The site on the divalent-cation tolerance protein CutA posed a problem of mixed chemistry. Leucine, valine and proline side chains lay among glutamates, asparagines and exposed backbone groups, so a binder had to cover nonpolar surface while compensating polar atoms for the water it displaced. The starting design was an 86-residue minibinder. All structures and outcomes described here were computed, and none was verified by measurement.

Target sequence: MSTDYCVIYCTCPNQETAENLSALLLEKRLVACLNIVPNLSSHYIWQGKITKGEELLLVMKTKTSKLTQVEGLILEVHPYEFPEFIAMPIIYGNRQYLDWVNEVVD

Starting binder sequence: GEVDVDAFSDDKLELLFYKIKNVMAMVNQGKPVAGRLGPFDWSLLQTDPELSRKANRIVADGPKISKAELYARVKSLLKDILKAQQ

Modelled complex:
């Protein structure tokens, strides 16, 4: 069982990308809020090798109906070829909070 | 297919300005810029000194100039990228 809302994770290579994406997404009312979580140690397999890097994590809250628009904007401006962009349904949230998300997301 | 930069809307140019900012942040931090996904080879902003200098000027001047002037400079940089990647 889930709501009409979701949490989106997207990693960013630096503070500038995280802040620029945040400003754009909020200005266009595509997300209600987001958190920039610094000091992410990313570990992944790339071209057969274990690779690591330093990143930041964007944690976004929005309507599930906005996912395609959010992804499109991120793909347009993100400096990576294949940015991490994954969404998880919100199965439950405080009603007043989710009502606020609905009100601010365009 | 061929890209017609002069046909880009102001909204598209605004997004491309943000792309340029994000790519130049990578360049200025010494982080590798990957090759292209789409019509523009953004790694040229890292590997071509003239393009890098032009992009840095756009980022630095952007807050100080009109949107019309900004978008004209963004178009000019995009055309230079296309020319360089031939």
């Amino acid at each position: 069982m889930s709501t009409d809302y979701c949490v989106i994770y997207c990693t960013c290579p630096n503070q500038e990308t995280a802040e620029n994406l945040s400003a754009l997404l909020l200005e266009k009312r595509l997300v209600a809020c987001l958190n920039i979580v610094p000091n992410l140690s990313s570990h992944y397999i790339w071209q057969g090798k274990i690779t690591k890097g330093e990143e930041l994590l964007l944690v976004m809250k929005t309507k599930t109906s906005k996912l395609t628009q959010v992804e499109g904007l991120i793909l347009e401006v993100h400096p990576y070829e294949f940015p991490e962009f994954i969404a998880m349904p919100i199965i439950y949230g405080n009603r007043q909070y989710l009502d606020w998300v609905n009100e601010v997301v365009d | 297919g061929e890209v017609d930069v002069d046909a880009f809307s102001d909204d598209k140019l605004e997004l491309l300005f943000y792309k340029i900012k994000n790519v130049m942040a990578m360049v200025n931090q010494g982080k590798p810029v990957a090759g292209r996904l789409g019509p523009f080879d953004w790694s040229l902003l890292q590997t071509d000194p003239e393009l890098s200098r032009k992009a840095n000027r756009i980022v630095a001047d952007g807050p100080k100039i009109s949107k019309a002037e900004l978008y004209a400079r963004v178009k000019s940089l995009l055309k230079d990228i296309l020319k360089a990647q031939q």

The binder met the site with its first helix and the following loop. Each round modified the best design so far. Residues below belong to the binder unless assigned to the target.

Round 1 combined N22→G and K31→M. Helical N22 had contacted target T17 and P79 and hydrogen-bonded to target N20 and the V77 backbone; loop residue K31 had bonded to the target P13 backbone. The variant lost predicted affinity. It could not be placed reliably, possibly because glycine removed those interactions and loosened the helix.

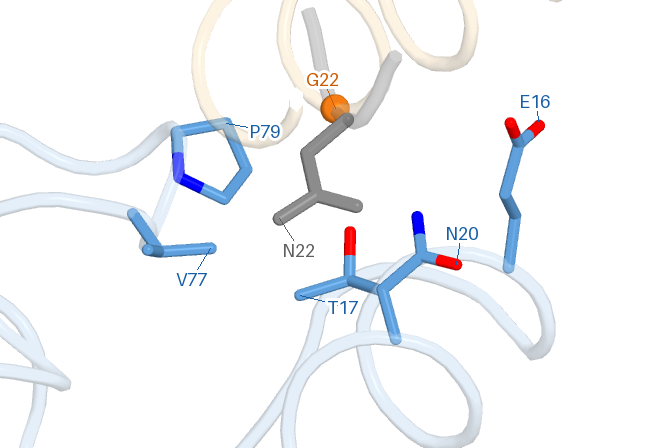
N22→G near target T17, N20, V77 and P79, with the old side chain gray, the new one orange and target residues blue. Throughout, dashed lines are the polar contacts of just the one model drawn; the text counts only contacts that most of the models share.

Round 2 paired Y18→H with R36→E. Helical Y18 had rested against target N20, L24 and V77, while loop residue R36 had grazed target E81. Predicted binding held about level, and neither change was kept. H18 retained those partners and hydrogen-bonded to target N20, and the backbones of E36 and L37 bonded to target E81. L15 lost target L24, which may have offset such gains.

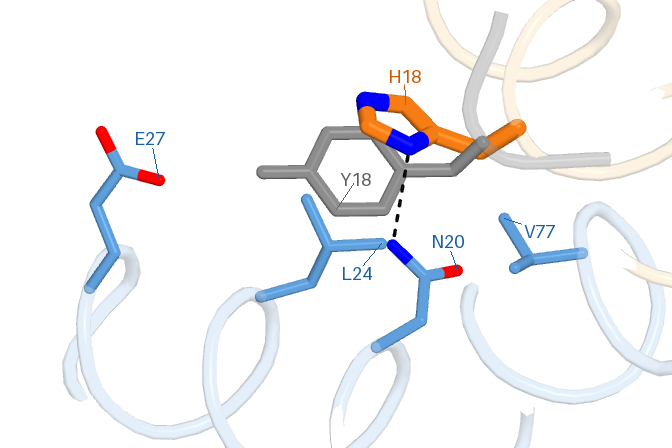
Y18→H beside target N20, L24 and V77.

Round 3 introduced L15→Y and K31→S. Helical L15 had lain against target L24, E76 and V77, and K31 had bonded to target P13. The variant showed poorer predicted binding. No dependable complex emerged; tyrosine may have been too bulky, although the loop change could also have contributed.

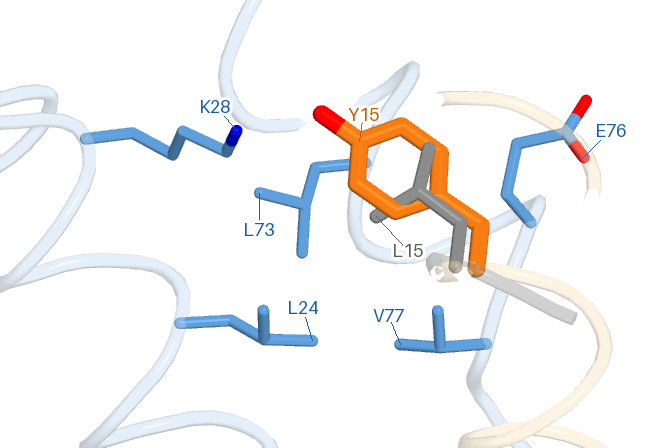
L15→Y among target L24, L73, E76 and V77.

Round 4 made the helix changes K19→E and K21→R. K19 had contacted target V77 and H78, bonding to the latter's backbone, and K21 had brushed target N20. Modelled recognition of the target was far poorer. The binder's position became uncertain. Glutamate cannot donate a hydrogen bond to a backbone carbonyl, and nearby target E76 may have repelled it.

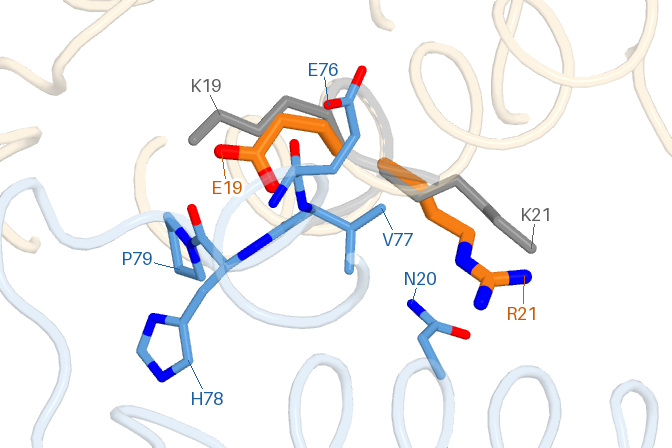
K19→E and K21→R superimposed on the earlier pose, near target N20, E76, V77 and H78.

Round 5 tested V23→A in the helix and A34→R in the loop, where the old residues had touched target P79 and E81, respectively. The binder was predicted to hold the target less firmly. Without a reliable pose, lost cover over the proline could not be distinguished from crowding by arginine.

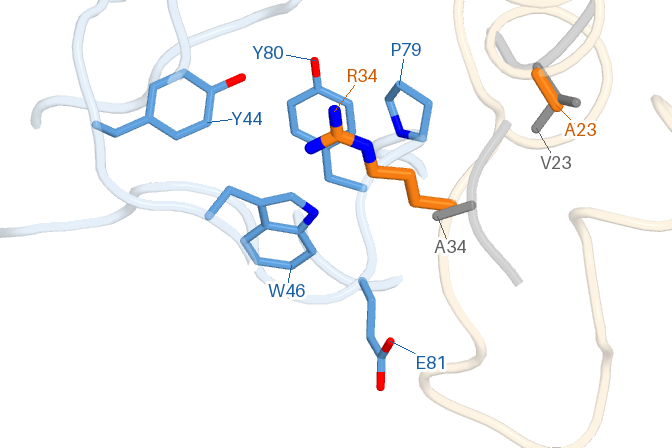
V23→A and A34→R near target P79, Y80 and E81.

Round 6 combined E14→N and L37→K. Helical E14 had made no persistent contact, and loop residue L37 had leaned on target E81. The predicted interaction strengthened, and both changes were carried forward. Binder N14 lightly touched target L24 and E27, while K37 stayed against target E81. Removing an acid and adding a base plausibly suited this glutamate-rich surface, though neither change was tested alone.

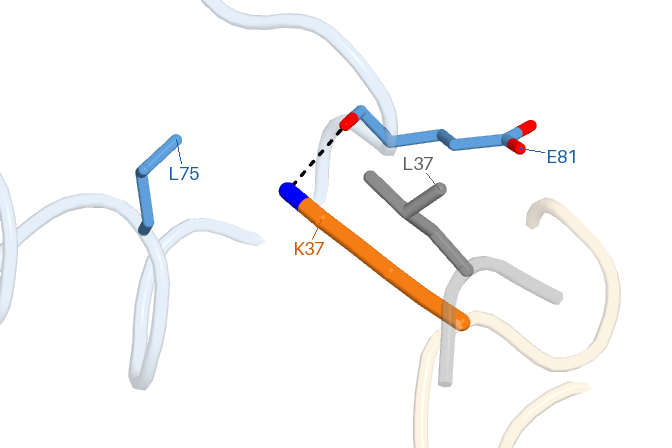
L37→K beside target L75 and E81.

Round 7 tested K31→Y alone, replacing the lysine bonded to the target P13 backbone. Predicted affinity fell. Tyrosine found no lasting partner, suggesting that the flexible lysine amine was useful here and that its removal might have contributed in rounds 1 and 3.

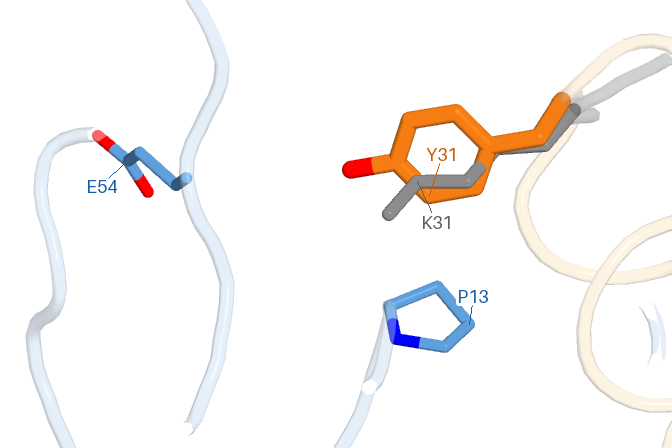
K31→Y with target P13 and E54.

Round 8 made the single change L15→I, where leucine had contacted target L24, L73, E76 and V77. Predicted binding improved, and the change was retained. I15 lay against target K28, L73 and E76, and binder N14 gained a hydrogen bond to target E27, although K12, Y18 and M26 each lost some packing. Isoleucine branches nearer the backbone and may have seated the helix more favorably.

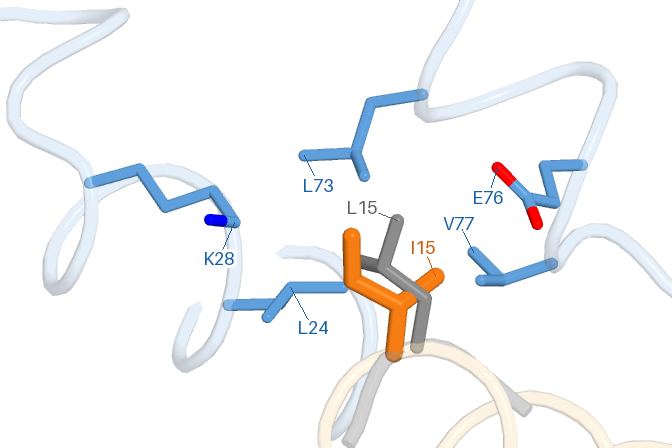
L15→I among target L24, K28, L73 and E76.

Round 9 paired Q29→H with N56→Q. Q29, late in the first helix, had hydrogen-bonded to target N14 and E16; N56, in the third helix, had no regular target partner. The variant showed better predicted binding and became the best design so far. H29 lay against target N14 and bonded to target E16, Q56 remained unengaged, and K31 lost its backbone bond. These contacts did not explain the gain.

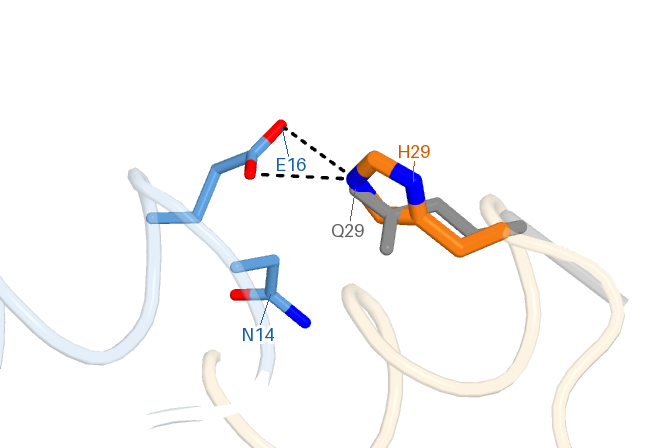
Q29→H beside target N14 and E16.

Round 10 introduced D11→E and K37→R. By then helical D11 formed a salt bridge with target K28, and K37 bonded to the backbones of target L75 and E81. Computed recognition of the target was poorer. E11 kept the bridge, but R37 merely rested on target L75. Since both charges were conserved, hydrogen-bond geometry was a likelier cause.

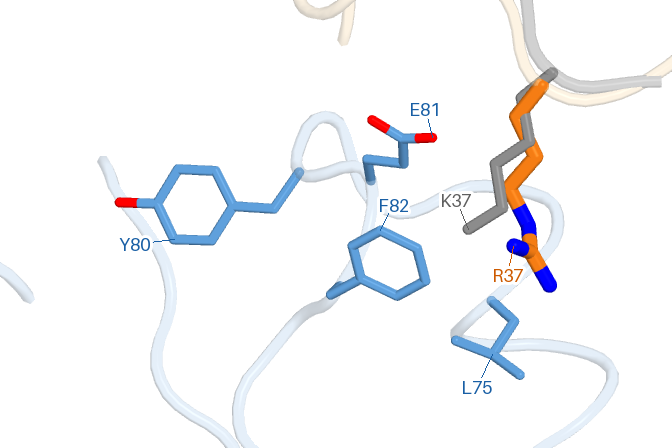
K37→R near target L75, Y80 and E81.

Round 11 combined K21→D and N22→F. K21 had touched target N20, and N22 had bonded to that residue and the target V77 backbone. The binder was expected to hold the target far less firmly. No credible pose resulted. A phenyl ring probably crowded the site while offering no hydrogen bonds, though the adjacent charge reversal could have added to the loss.

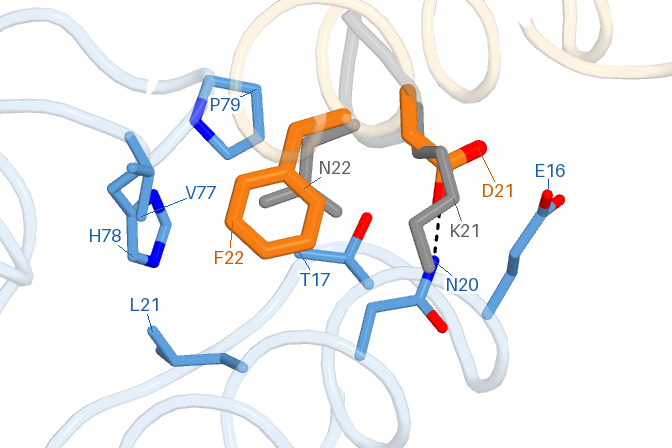
K21→D and N22→F near target T17, N20, V77 and P79.

Round 12 tested N14→D and K19→L. Binder N14 had bonded to target E27, and K19 had contacted target V77 and the H78 backbone. The predicted interaction weakened greatly. D14 had no stable partner, L19 kept only the contact with target V77, and K37 exchanged its backbone bond from target E81 to H78. Lost hydrogen bonds and a more negative helix facing an acidic surface were plausible causes.

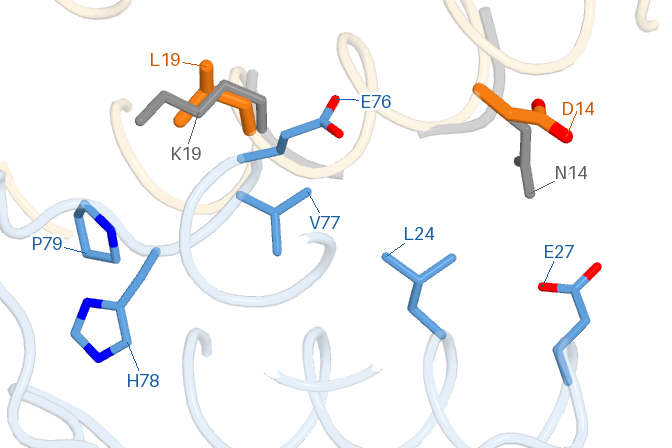
N14→D and K19→L near target E27, V77 and H78.

Round 13 paired N22→T with A34→T. N22 had sat between target T17 and P79, bonding to target N20 and V77, while A34 now only skimmed target P79 and E81. Predicted affinity was near parity, and the changes were not adopted. T22 preserved all but the bond to target N20, Y18 regained target V77, and T34 stayed peripheral. A compact hydrogen-bond donor apparently sufficed at position 22.

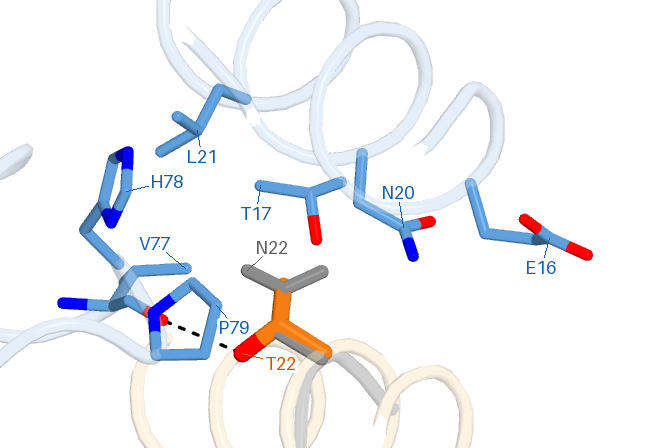
N22→T among target T17, N20, V77 and P79.

Round 14 introduced D11→Q and K37→E, replacing the partners of target K28 and of the target L75 and E81 backbones. Modelled binding worsened. Q11 lost the salt bridge, and E37 made only glancing contact with the target loop from H78 to E81. Either loss could have mattered, as could repulsion between the glutamates.

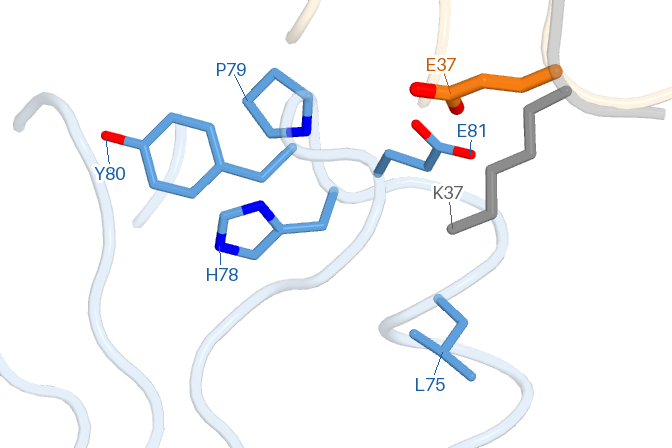
K37→E near target L75, H78 and E81.

Round 15 made the helix changes K12→R and A25→N. K12 had formed a salt bridge with target E76, and A25 had abutted target E16. The variant showed much poorer predicted binding. Both interactions persisted, so the contacts left this large effect unexplained.

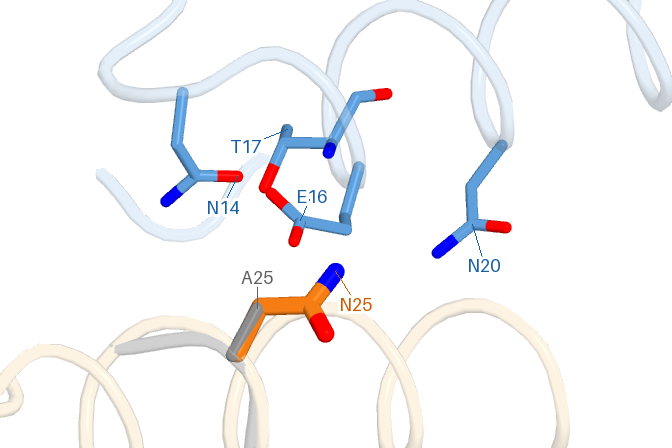
A25→N beside target N14, E16 and T17.

Round 16 tested M26→A alone, at a helical position where methionine had spanned target P13 and P79. Predicted recognition was far poorer. Alanine scarcely reached target N14 and P79, and A25 lost contact with target E16. The long nonpolar side chain was probably needed to bury both proline rings.

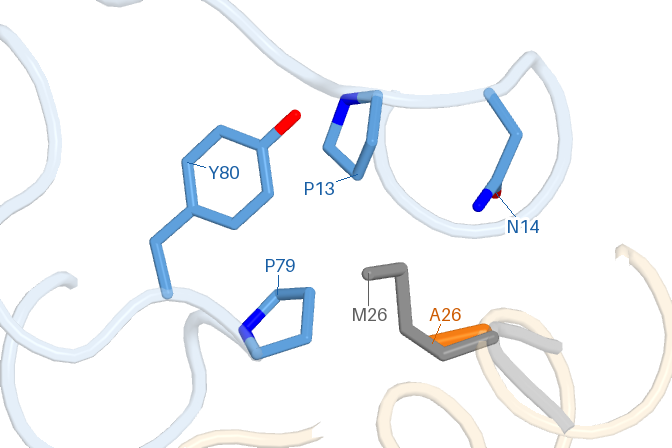
M26→A near target P13, N14 and P79.

Round 17 combined K12→L and N22→R. K12 had paired with target E76, and N22 had bonded to target N20 and V77. In the model, the binder held the target much less firmly. Its placement was unresolved, but leucine could not form the salt bridge, and arginine was probably too long for position 22.

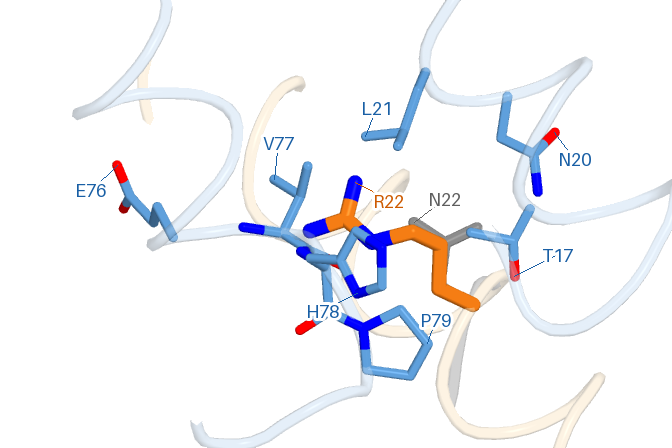
N22→R superimposed on the earlier pose, near target T17, N20, V77 and P79.

Round 18 paired D11→E with N22→H, altering the bridge to target K28 and the residue bonded to target N20 and V77. The computed interaction weakened sharply. No trustworthy arrangement was found. Because E11 had preserved its bridge in round 10, crowding by the histidine ring was the likelier, though unisolated, cause.

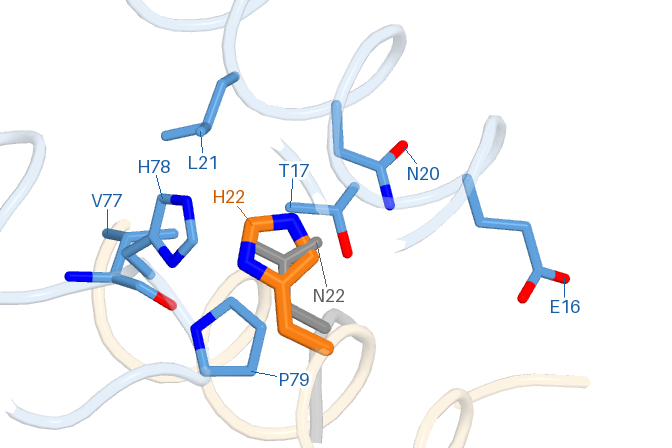
N22→H among target T17, N20, V77 and P79.

Round 19 introduced M26→V and A34→S. M26 had covered target P13 and P79, and A34 had lightly touched target P79 and E81. Predicted affinity declined. V26 reached only target P79, and S34 remained marginal. As with alanine, the shorter side chain at position 26 seemed unable to span the prolines.

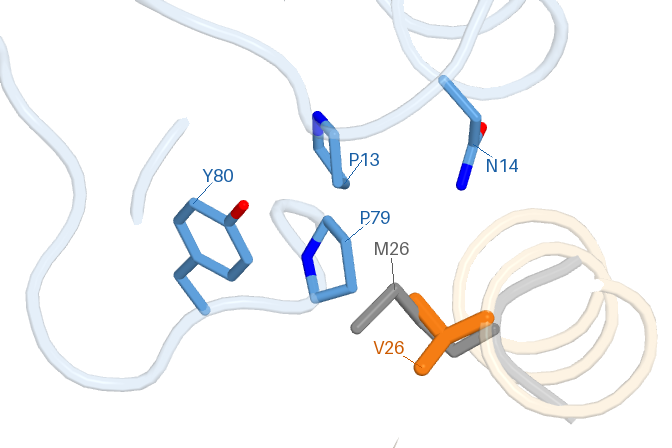
M26→V near target P13, P79 and Y80.

The best design overall came from round 9 and carried E14→N, L15→I, Q29→H, L37→K and N56→Q. Its predicted binding was far better than that of the starting design, and its interface was modelled with confidence.

Final binder sequence: GEVDVDAFSDDKLNILFYKIKNVMAMVNHGKPVAGRKGPFDWSLLQTDPELSRKAQRIVADGPKISKAELYARVKSLLKDILKAQQ

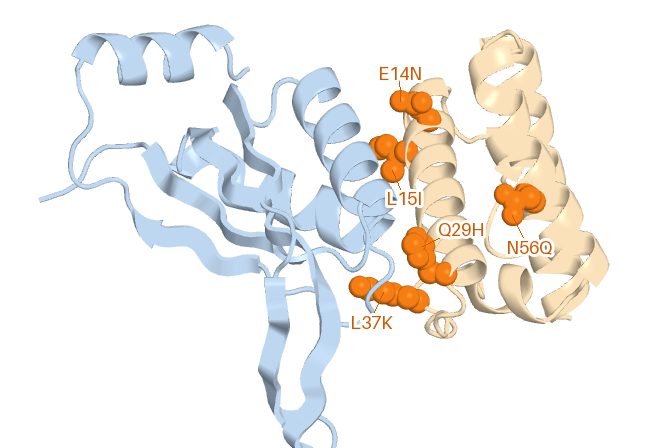
The final complex, with the target pale blue, the binder pale orange and side chains that differ from the start as orange spheres.

The predictions favored a helix combining fitted nonpolar side chains with well-placed hydrogen-bond donors. The clearest evidence, from single changes, supported a long methionine at position 26 across target P13 and P79, and isoleucine at 15 against target K28, L73 and E76. Position 22 suited a small polar residue, asparagine or threonine, that could bond to the target V77 backbone, while position 18 accepted either tyrosine or histidine over target N20 and L24.

Around this core, and with less certainty because the changes were paired, the predictions favored lysines at 19 and 37 reaching target backbone carbonyls, asparagine at 14 facing target E27, histidine at 29 beside target E16, and salt bridges from D11 and K12 to target K28 and E76. They disfavored glycine or bulky residues at 22, short side chains at 26, replacement of K31, and acids at 14, 19 or 37. Conserving charge was not enough, since both variants that exchanged an interface lysine at 12 or 37 for arginine were predicted to bind less well.